Biochemist: The target is a nicotinamidase from Brachybacterium, possibly a single domain of it, and the site is made mostly of loops.

Target sequence: MSARMLIIVDVQNDFCEGGALGVDGGAGVAARIAEQVRRAGDQYDRILASRDWHRGDTDNGGHFATPPTEPDFVGTWPVHCVADTPGAAFHPEMEDLAAELSERLEVVHKGRGAPGYSALEGTVIATGESVQELIAGGGWERIEVVGLAYDFCVRATALGAAEVVGPANASACVDTDAQVRVLRTLTAAVHPDAVGRLERELVAGGVSVVDG

The starting minibinder, 94 residues long: MLVEFYKEYALDPRNKDLKKKPRYILLGKRVDSETESVYVSINYLKKRGFNIFIQYFEGFKVLAQESEILPDDDYTLEELVEIAKELADELVAR

Modelled complex:
């Protein structure tokens, strides 16, 4: 069986320009993902779109900085992507895509009481299905990862997926058809000048990095 | 003045160039409140200018948030901070 999955990571207002953790280039990524999926999305058997869906009544396992403690932007962050707020909503380009695809785009929530960096920690909201178990259930010829931010949630998701699919993926990652790919033109980094190190880490972890 | 700012800092204090800093942060509280907080982030958006993001919140519940993008011009950090404080007062006043 030859199945293909796309994971669109966290294309939410708080991670785009003007949001609490806005990434430079985030709106452009949202637009490029939407166009790519409209053009070529039929290739995927499953399309998952993850969202951070944090609690507004806890620090989410130490993820939010508690005033007066300052956020360090490494392990602690300002309040963002709180469930049912405009900041947690998909960027409008993603909202439009989700409406067009209907059930074909499956929404995943993560970070409910936890940091939730990897989409593998999430569940498909329509079915309650664990993303990690879905990936581990096997048969995936290709898992492609896009979204925001390249050096945080995309990184964590891609490496997590590669770990779940196993060591054979790592030995084939250089110049090859690794099962897990990041489509880097469909990502944006918080620290663009550190992307070279990130990409070496991804390759070492068995993830292919390609242009979309 | 509706917001008292009690801390401000650059995310990387070794980098003095605003266009290379990831963010400049202000932390505040609503005057006469023990529970209402304000978070301000100033960062540079390549090709767009200086983003001033303001979040007014209580606990971890966002009461309001908003951003303003100022043109890529010769703002000093001091000027950006003063603008951010004025915008924070305006947001909280609503």
């Amino acid at each position: 069986m030859s199945a293909r999955m796309l994971i669109i990571v966290d294309v939410q207002n708080d991670f785009c320009e003007g949001g609490a953790l806005g990434v430079d280039g985030g709106a452009g990524v949202a637009a490029r993902i939407a166009e790519q999926v409209r053009r070529a999305g039929d290739q995927y058997d499953r399309i998952l779109a993850s969202r951070d869906w944090h609690r507004g009544d806890t620090d989410n396992g130490g993820h939010f900085a508690t005033p007066p403690t300052e956020p360090d932007f490494v392990g602690t962050w300002p309040v963002h992507c709180v469930a049912d707020t405009p900041g947690a909503a998909f960027h409008p380009e993603m909202e439009d895509l989700a409406a067009e695809l209907s059930e074909r785009l499956e929404v995943v929530h993560k970070g409910r009481g936890a940091p939730g960096y990897s989409a593998l920690e999430g569940t498909v909201i329509a079915t309650g299905e664990s993303v990690q178990e879905l990936i581990a259930g096997g048969g995936w010829e290709r898992i492609e990862v896009v979204g925001l931010a390249y050096d945080f949630c995309v990184r964590a998701t891609a490496l997590g997926a590669a770990e779940v699919v196993g060591p054979a993926n790592a030995s084939a990652c250089v110049d090859t058809d690794a099962q897990v790919r990041v489509l880097r033109t469909l990502t944006a980094a918080v620290h663009p000048d550190a992307v070279g190190r990130l990409e070496r880490e991804l390759v070492a972890g068995g993830v292919s990095v390609v242009d979309g | 003045m509706l917001v008292e700012f009690y801390k401000e800092y650059a995310l990387d204090p070794r980098n003095k160039d605003l266009k290379k800093k990831p963010r400049y942060i202000l932390l505040g509280k609503r005057v006469d409140s023990e529970t209402e907080s304000v978070y301000v982030s100033i960062n540079y958006l390549k090709k767009r200018g200086f983003n001033i993001f303001i979040q007014y919140f209580e606990g971890f519940k966002v009461l309001a948030q908003e951003s303003e993008i100022l043109p890529d011009d010769d703002y000093t950090l001091e000027e950006l901070v003063e603008i951010a404080k004025e915008l924070a007062d305006e947001l909280v006043a609503r």

How do they meet?

Structural biologist: The binder lays its strands and loops against the target around E17 to D24, G56 to D59 and F64 to V79, a surface rich in prolines, glycines and acidic residues. All structures here are computed, and every verdict on binding comes from a prediction about the interface, not a measurement.

Biochemist: What happens with Y39A/F53L in the binder?

Structural biologist: Y39 rests against target F73 and P78, and F53 against target G19 and A20. The mutant ranks far lower than its parent, the best design so far, and cannot be placed reliably on the target. Losing aromatic surface may be the cause, but I cannot separate the swaps.

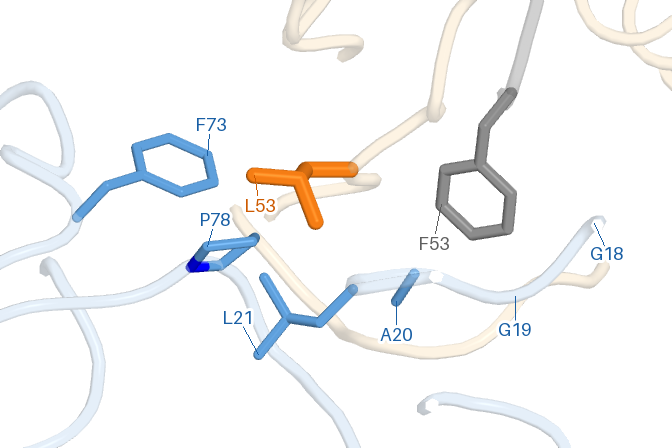
F53L overlaid on the parent's pose near target G19 and A20, with the old side chain gray, the new one orange and target residues blue. The close-ups each come from a single predicted structure, whose polar contacts are dashed; the text counts only contacts that most of the models share.

Biochemist: And F53E alone, replacing that ring over target G19 and A20?

Structural biologist: Predicted binding is far weaker, again with no dependable placement. A carboxylate probably suits this patch poorly, since it would shed water with no positive partner to compensate.

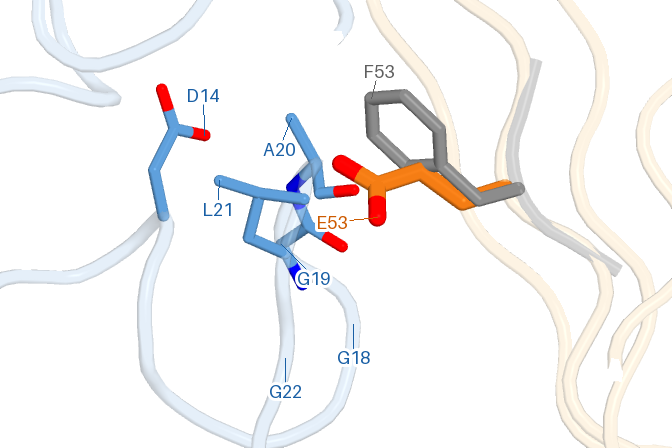
F53E overlaid on the parent's pose, with target D14 and G18 to G22.

Biochemist: What about F53M/K61Y?

Structural biologist: Besides F53, this changes binder K61, which only grazes target G56. It is expected to be a much weaker binder. Its position on the target is too uncertain to reveal which swap is responsible, and the starting design remains the parent.

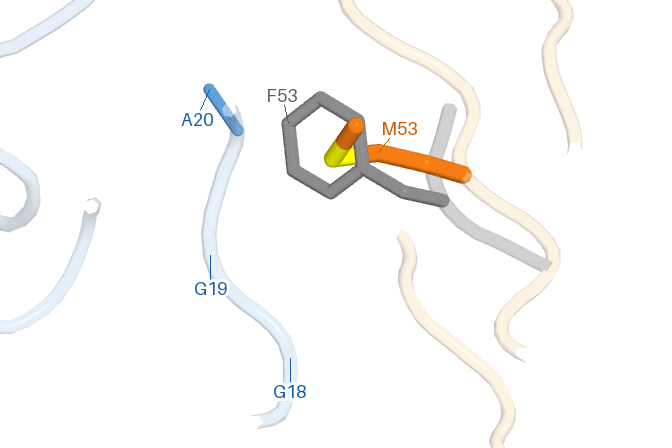
F53M overlaid on the parent's pose, beside target G18, G19 and A20.

Biochemist: What does L2K do?

Structural biologist: L2 sits in a binder loop with no lasting hold on the target. The mutant ranks higher and becomes the parent. K2 has no regular partner either. Elsewhere, binder L11 gains target D72 and binder Y39 gains target P67 and P71, while binder Q55 and F60 lose some packing. These distant shifts do not clearly explain the gain.

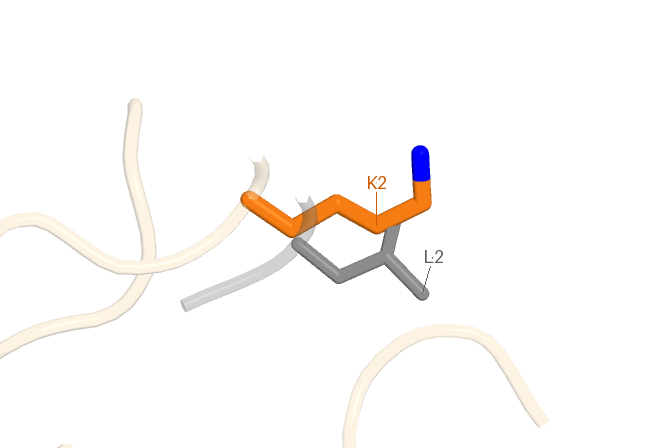
L2K, with no target residue near enough to draw.

Biochemist: With K2 carried forward, how does G28W fare?

Structural biologist: G28, on the binder's second strand, just brushes target P67. The swap is predicted to be very harmful. Tryptophan finds no consistent target contact, and binder Y9 loses its hydrogen bond to the target P71 backbone. So much added bulk may disturb the sheet's fit.

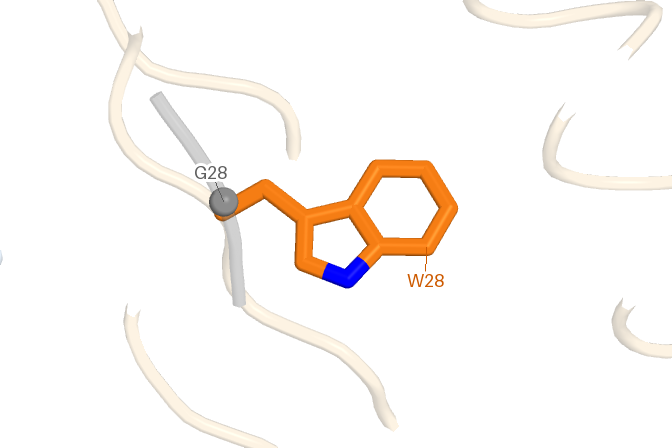
G28W, with no target residue within drawing range.

Biochemist: And Y39H/F60Y?

Structural biologist: Y39, on the third strand, lies against target P67, P71 and P78, while loop residue F60 meets target D57, T58, D59 and T66. This mutant ranks far lower. H39 no longer reaches P67, whereas Y60 keeps its partners and adds target F64. The smaller ring at 39 is a suspect, though this pair alone cannot establish that.

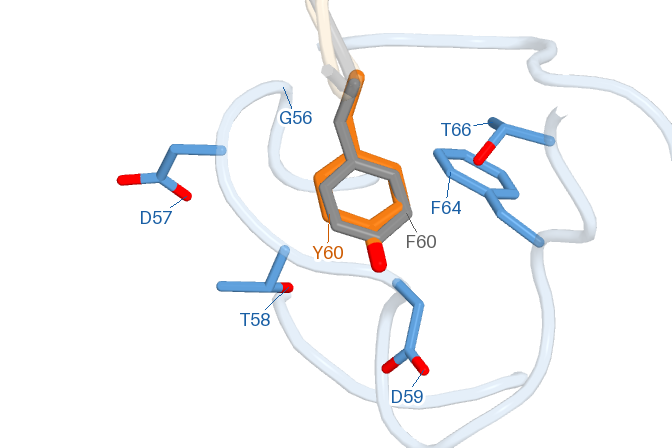
F60Y among target G56 to D59, F64 and T66.

Biochemist: How about K7R/F53I?

Structural biologist: K7 forms a salt bridge with target E70, and F53 covers target G19 and A20. Predicted binding is about the same, so the parent stays. R7 retains the bridge and leans on E70, while I53 covers target G18 and G19. A ring at 53 is therefore dispensable in this setting. The earlier leucine and methionine came with other swaps and another parent, so their own effects remain unclear.

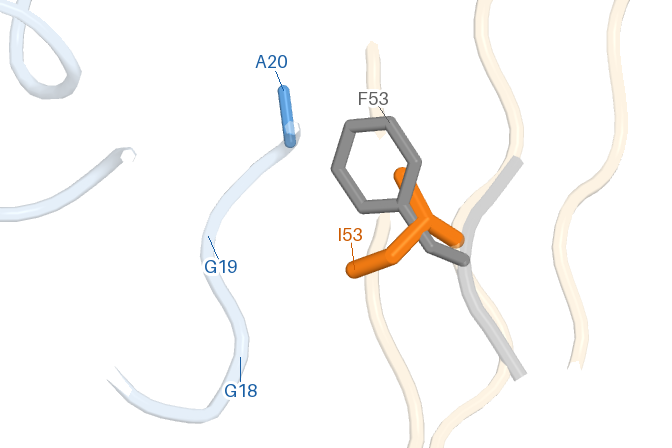
F53I beside target G18, G19 and A20.

Biochemist: What comes of R23Y?

Structural biologist: This loop arginine hydrogen-bonds to the backbone of target G22 and touches target F73. The swap is predicted to be harmless but brings no gain, and is not kept. Tyrosine preserves both interactions, which suggests the charge matters little here.

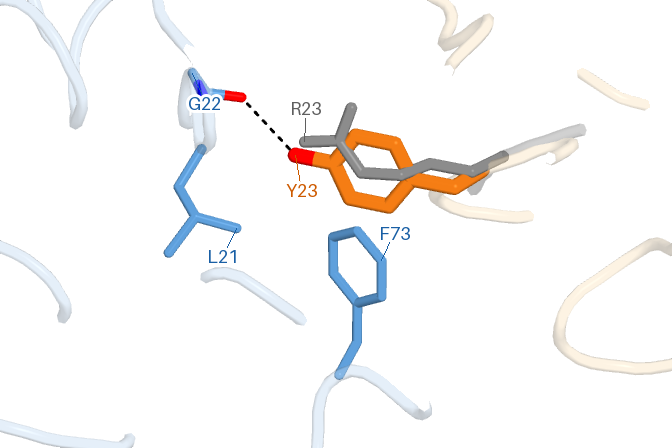
R23Y with target L21, G22 and F73.

Biochemist: And R48V?

Structural biologist: R48, on the fourth strand, lies against target E17. The mutant ranks about level with the parent, which stays. Valine hardly reaches E17, so that contact probably contributes little.

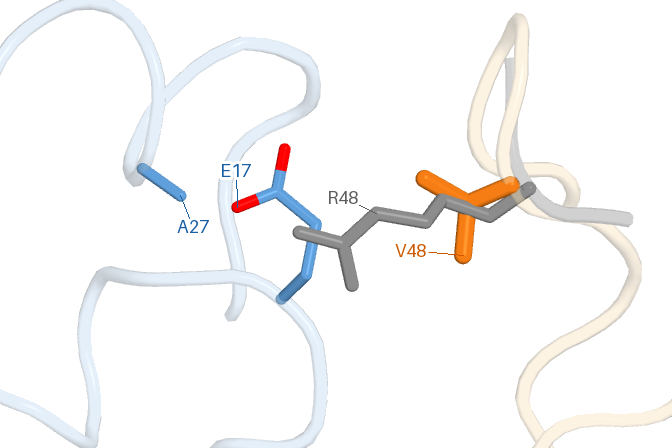
R48V near target E17 and A27.

Biochemist: What is the prediction for Y6K?

Structural biologist: Y6, on the first strand, sits against target P68. Lysine is expected to hurt badly. It makes no stable target contact, and binder Y39 also loses target P67 and P71. Aromatic faces fit well against proline rings, and this pairing may help seat the whole target loop.

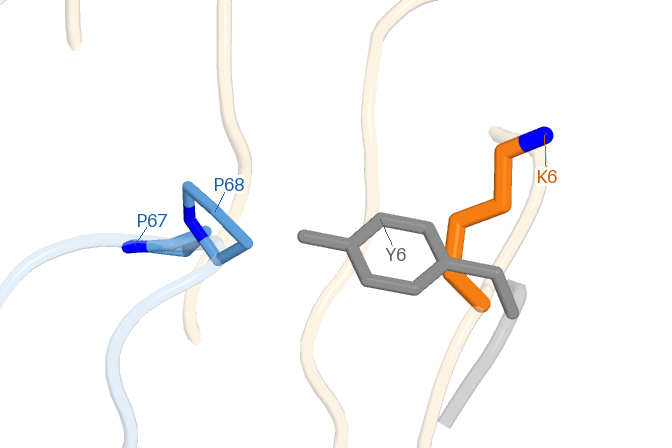
Y6K beside target P67 and P68.

Biochemist: What about Y39N, where the tyrosine spans target P67, P71 and P78?

Structural biologist: That is expected to be a far weaker binder. Asparagine retains only P67, and binder Y6 loses target P68. A short polar side chain apparently cannot span these prolines as tyrosine does, consistent with the alanine and histidine mutants.

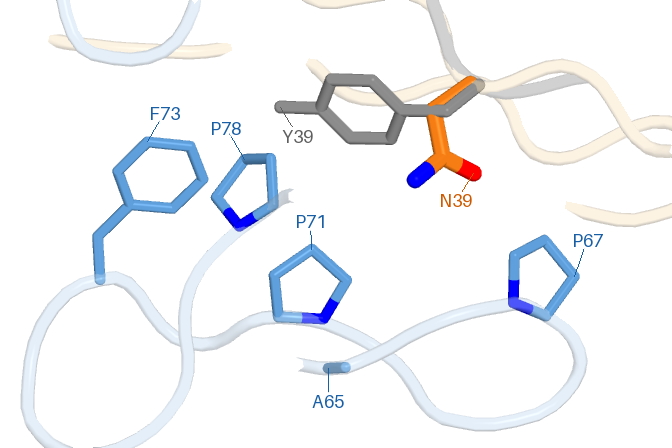
Y39N among target P67, P71, F73 and P78.

Biochemist: How does L27Q/Q55W do?

Structural biologist: L27 touches target E70, and Q55, on the fourth strand, hydrogen-bonds to the target V79 backbone. Predicted binding is much weaker, and no trustworthy bound arrangement emerges. Tryptophan might crowd the site and sacrifice that bond, but the more polar residue at 27 could also contribute.

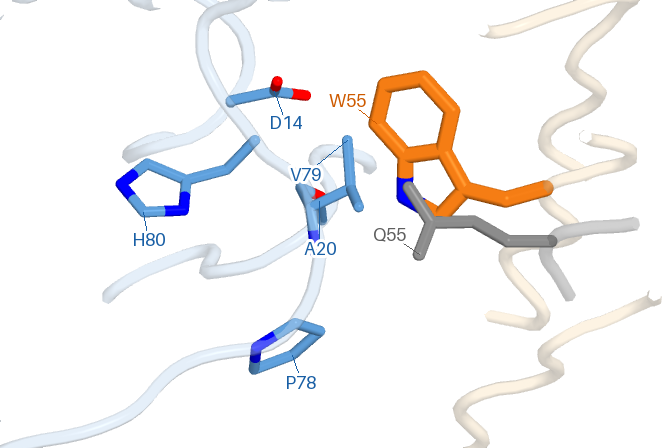
Q55W overlaid on the parent's pose, near target D14, A20, P78, V79 and H80.

Biochemist: And I25V/Q65K?

Structural biologist: I25 rests on target F73, and Q65, on the fifth strand, only skims target D14 in this parent. The mutant ranks far lower. K65 forms a salt bridge with D14, but the shorter V25 nearly loses F73. Either lost hydrophobic packing or the cost of stripping water from the charges could outweigh the new bridge.

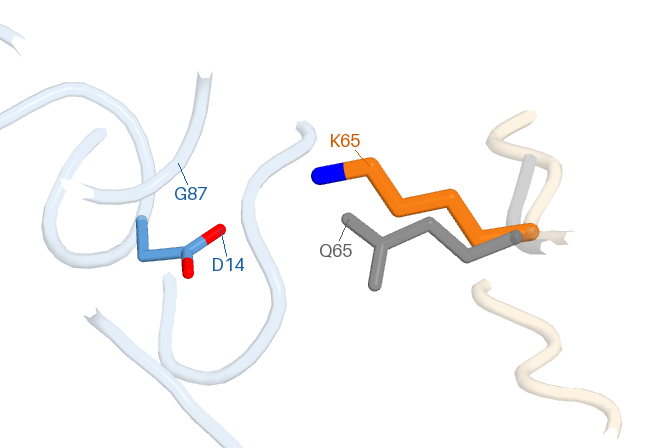
Q65K with target D14 and G87.

Biochemist: What does K7R/V38M give?

Structural biologist: K7 pairs with target E70, and V38 has only a glancing contact with target P67. Predicted binding is essentially unchanged, and neither swap is kept. Arginine again preserves the salt bridge, and methionine remains marginal, so the interface seems to gain little from either.

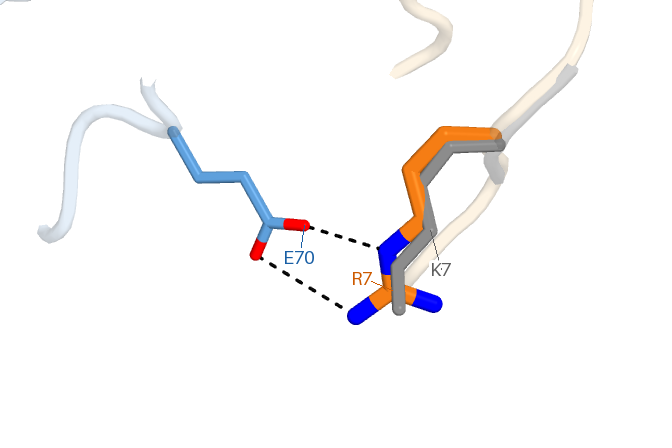
K7R beside target E70.

Biochemist: And F60Y by itself, where the ring meets target D57, T58, D59 and T66?

Structural biologist: It is predicted to be neutral, leaving the parent in place. Tyrosine touches the same residues, so the hydroxyl appears to be tolerated. That points to Y39H as the likely problem in Y39H/F60Y.

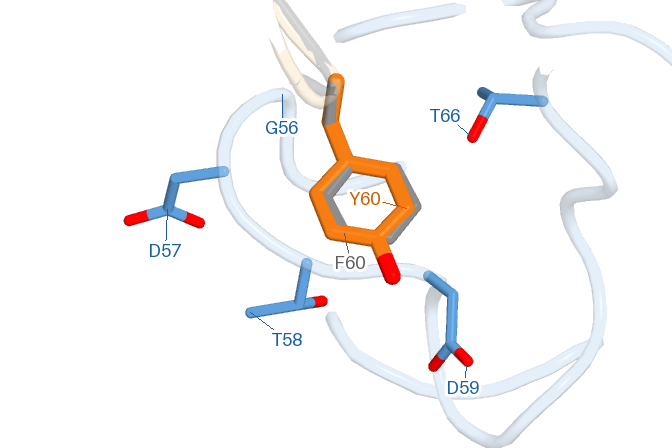
F60Y with target G56 to D59 and T66.

Biochemist: What happens with Q55I, at the glutamine that bonds to the target V79 backbone?

Structural biologist: The swap is expected to hurt greatly. Isoleucine nestles against V79, but its side chain cannot hydrogen-bond, and binder Y39 loses target P67 and P71. The glutamine's bond probably helps align the partners, which would also fit the tryptophan mutant.

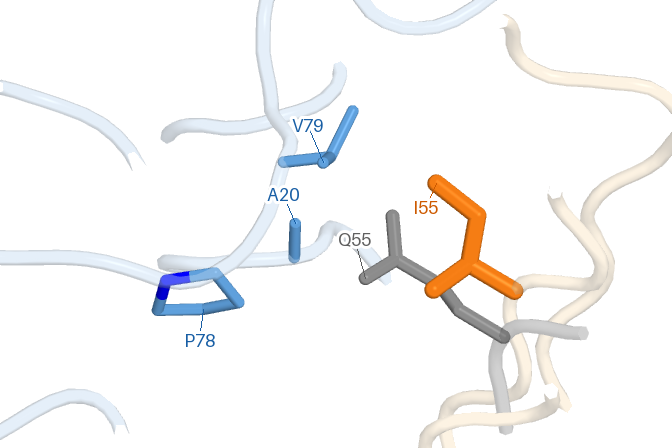
Q55I near target A20, P78 and V79.

Biochemist: How about Y9K?

Structural biologist: Y9, on the first strand, lies along target E70 and hydrogen-bonds to the target P71 backbone. The mutant is expected to be a stronger binder and becomes the parent. K9 stays against E70 and forms a salt bridge with it. The P71 bond goes, as does the bond from binder R23 to target G22, but matching this acidic loop's charge seems to be worth more.

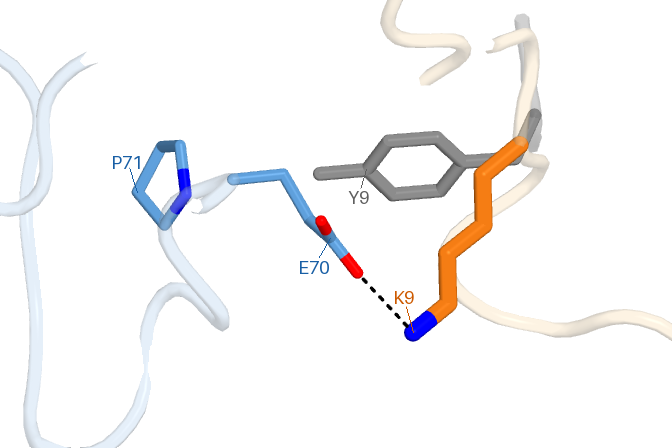
Y9K beside target E70 and P71.

Biochemist: With K2 and K9 in place, what does K21Y/F57L do?

Structural biologist: Loop residue K21 has no regular target partner, while F57, on the fourth strand, touches target T66, P67 and V79. The mutant ranks higher, and both swaps are kept. Y21 makes no lasting contact either, and L57 retains only V79. The contacts do not explain the improvement, and neither swap can take the credit alone.

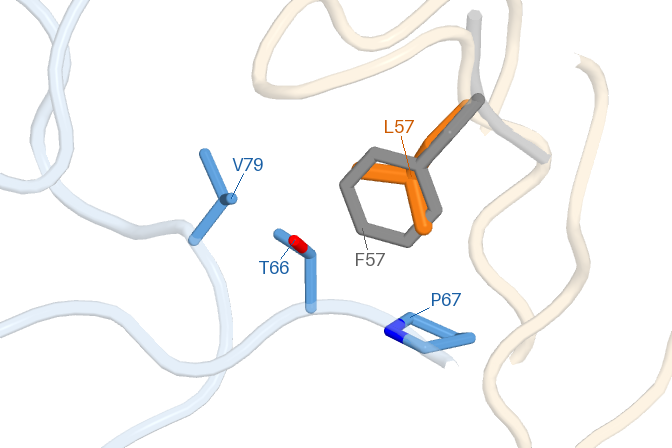
F57L with target T66, P67 and V79.

Biochemist: Which design is best overall?

Structural biologist: The one carrying L2K/Y9K/K21Y/F57L. Its predicted binding is far stronger than the starting design's, and its interface is modelled with confidence.

Final sequence: MKVEFYKEKALDPRNKDLKKYPRYILLGKRVDSETESVYVSINYLKKRGFNIFIQYLEGFKVLAQESEILPDDDYTLEELVEIAKELADELVAR

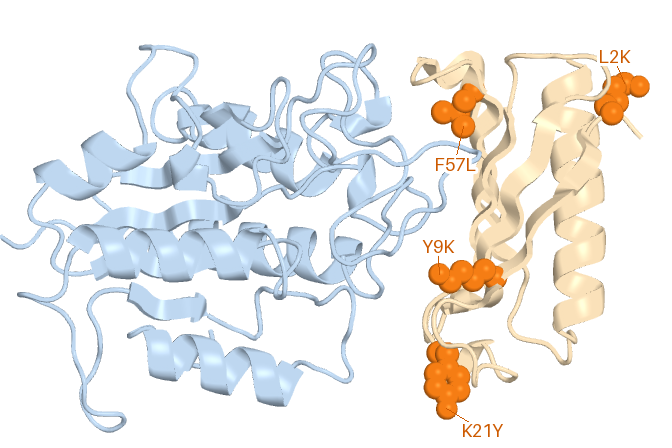
The final complex, with the target pale blue, the binder pale orange and side chains that differ from the start as orange spheres.

Biochemist: So what does this target want from a binder?

Structural biologist: The predictions favor tyrosines at binder positions 6 and 39, covering target P68 and the P67, P71 and P78 cluster respectively, and glutamine at 55, hydrogen-bonding to the target V79 backbone. They also favor positive charge beside target E70, with lysine at binder position 9 and either lysine or arginine at 7.

Binder position 53 appears to want hydrophobic cover for the patch around target G19, from phenylalanine or, at least alongside K7R, isoleucine. Either phenylalanine or tyrosine serves at 60. Binder L11 and I25 cover target F73, though neither is tested alone, while positions 23 and 48 can lose their charge. Binder K2, Y21 and L57 belong to the favored design without a clear structural reason.

The predictions argue against an acid at binder position 53, tryptophan at 28, lysine at 6, a smaller side chain at 39, and trading the hydrogen bond at 55 for hydrophobic contact.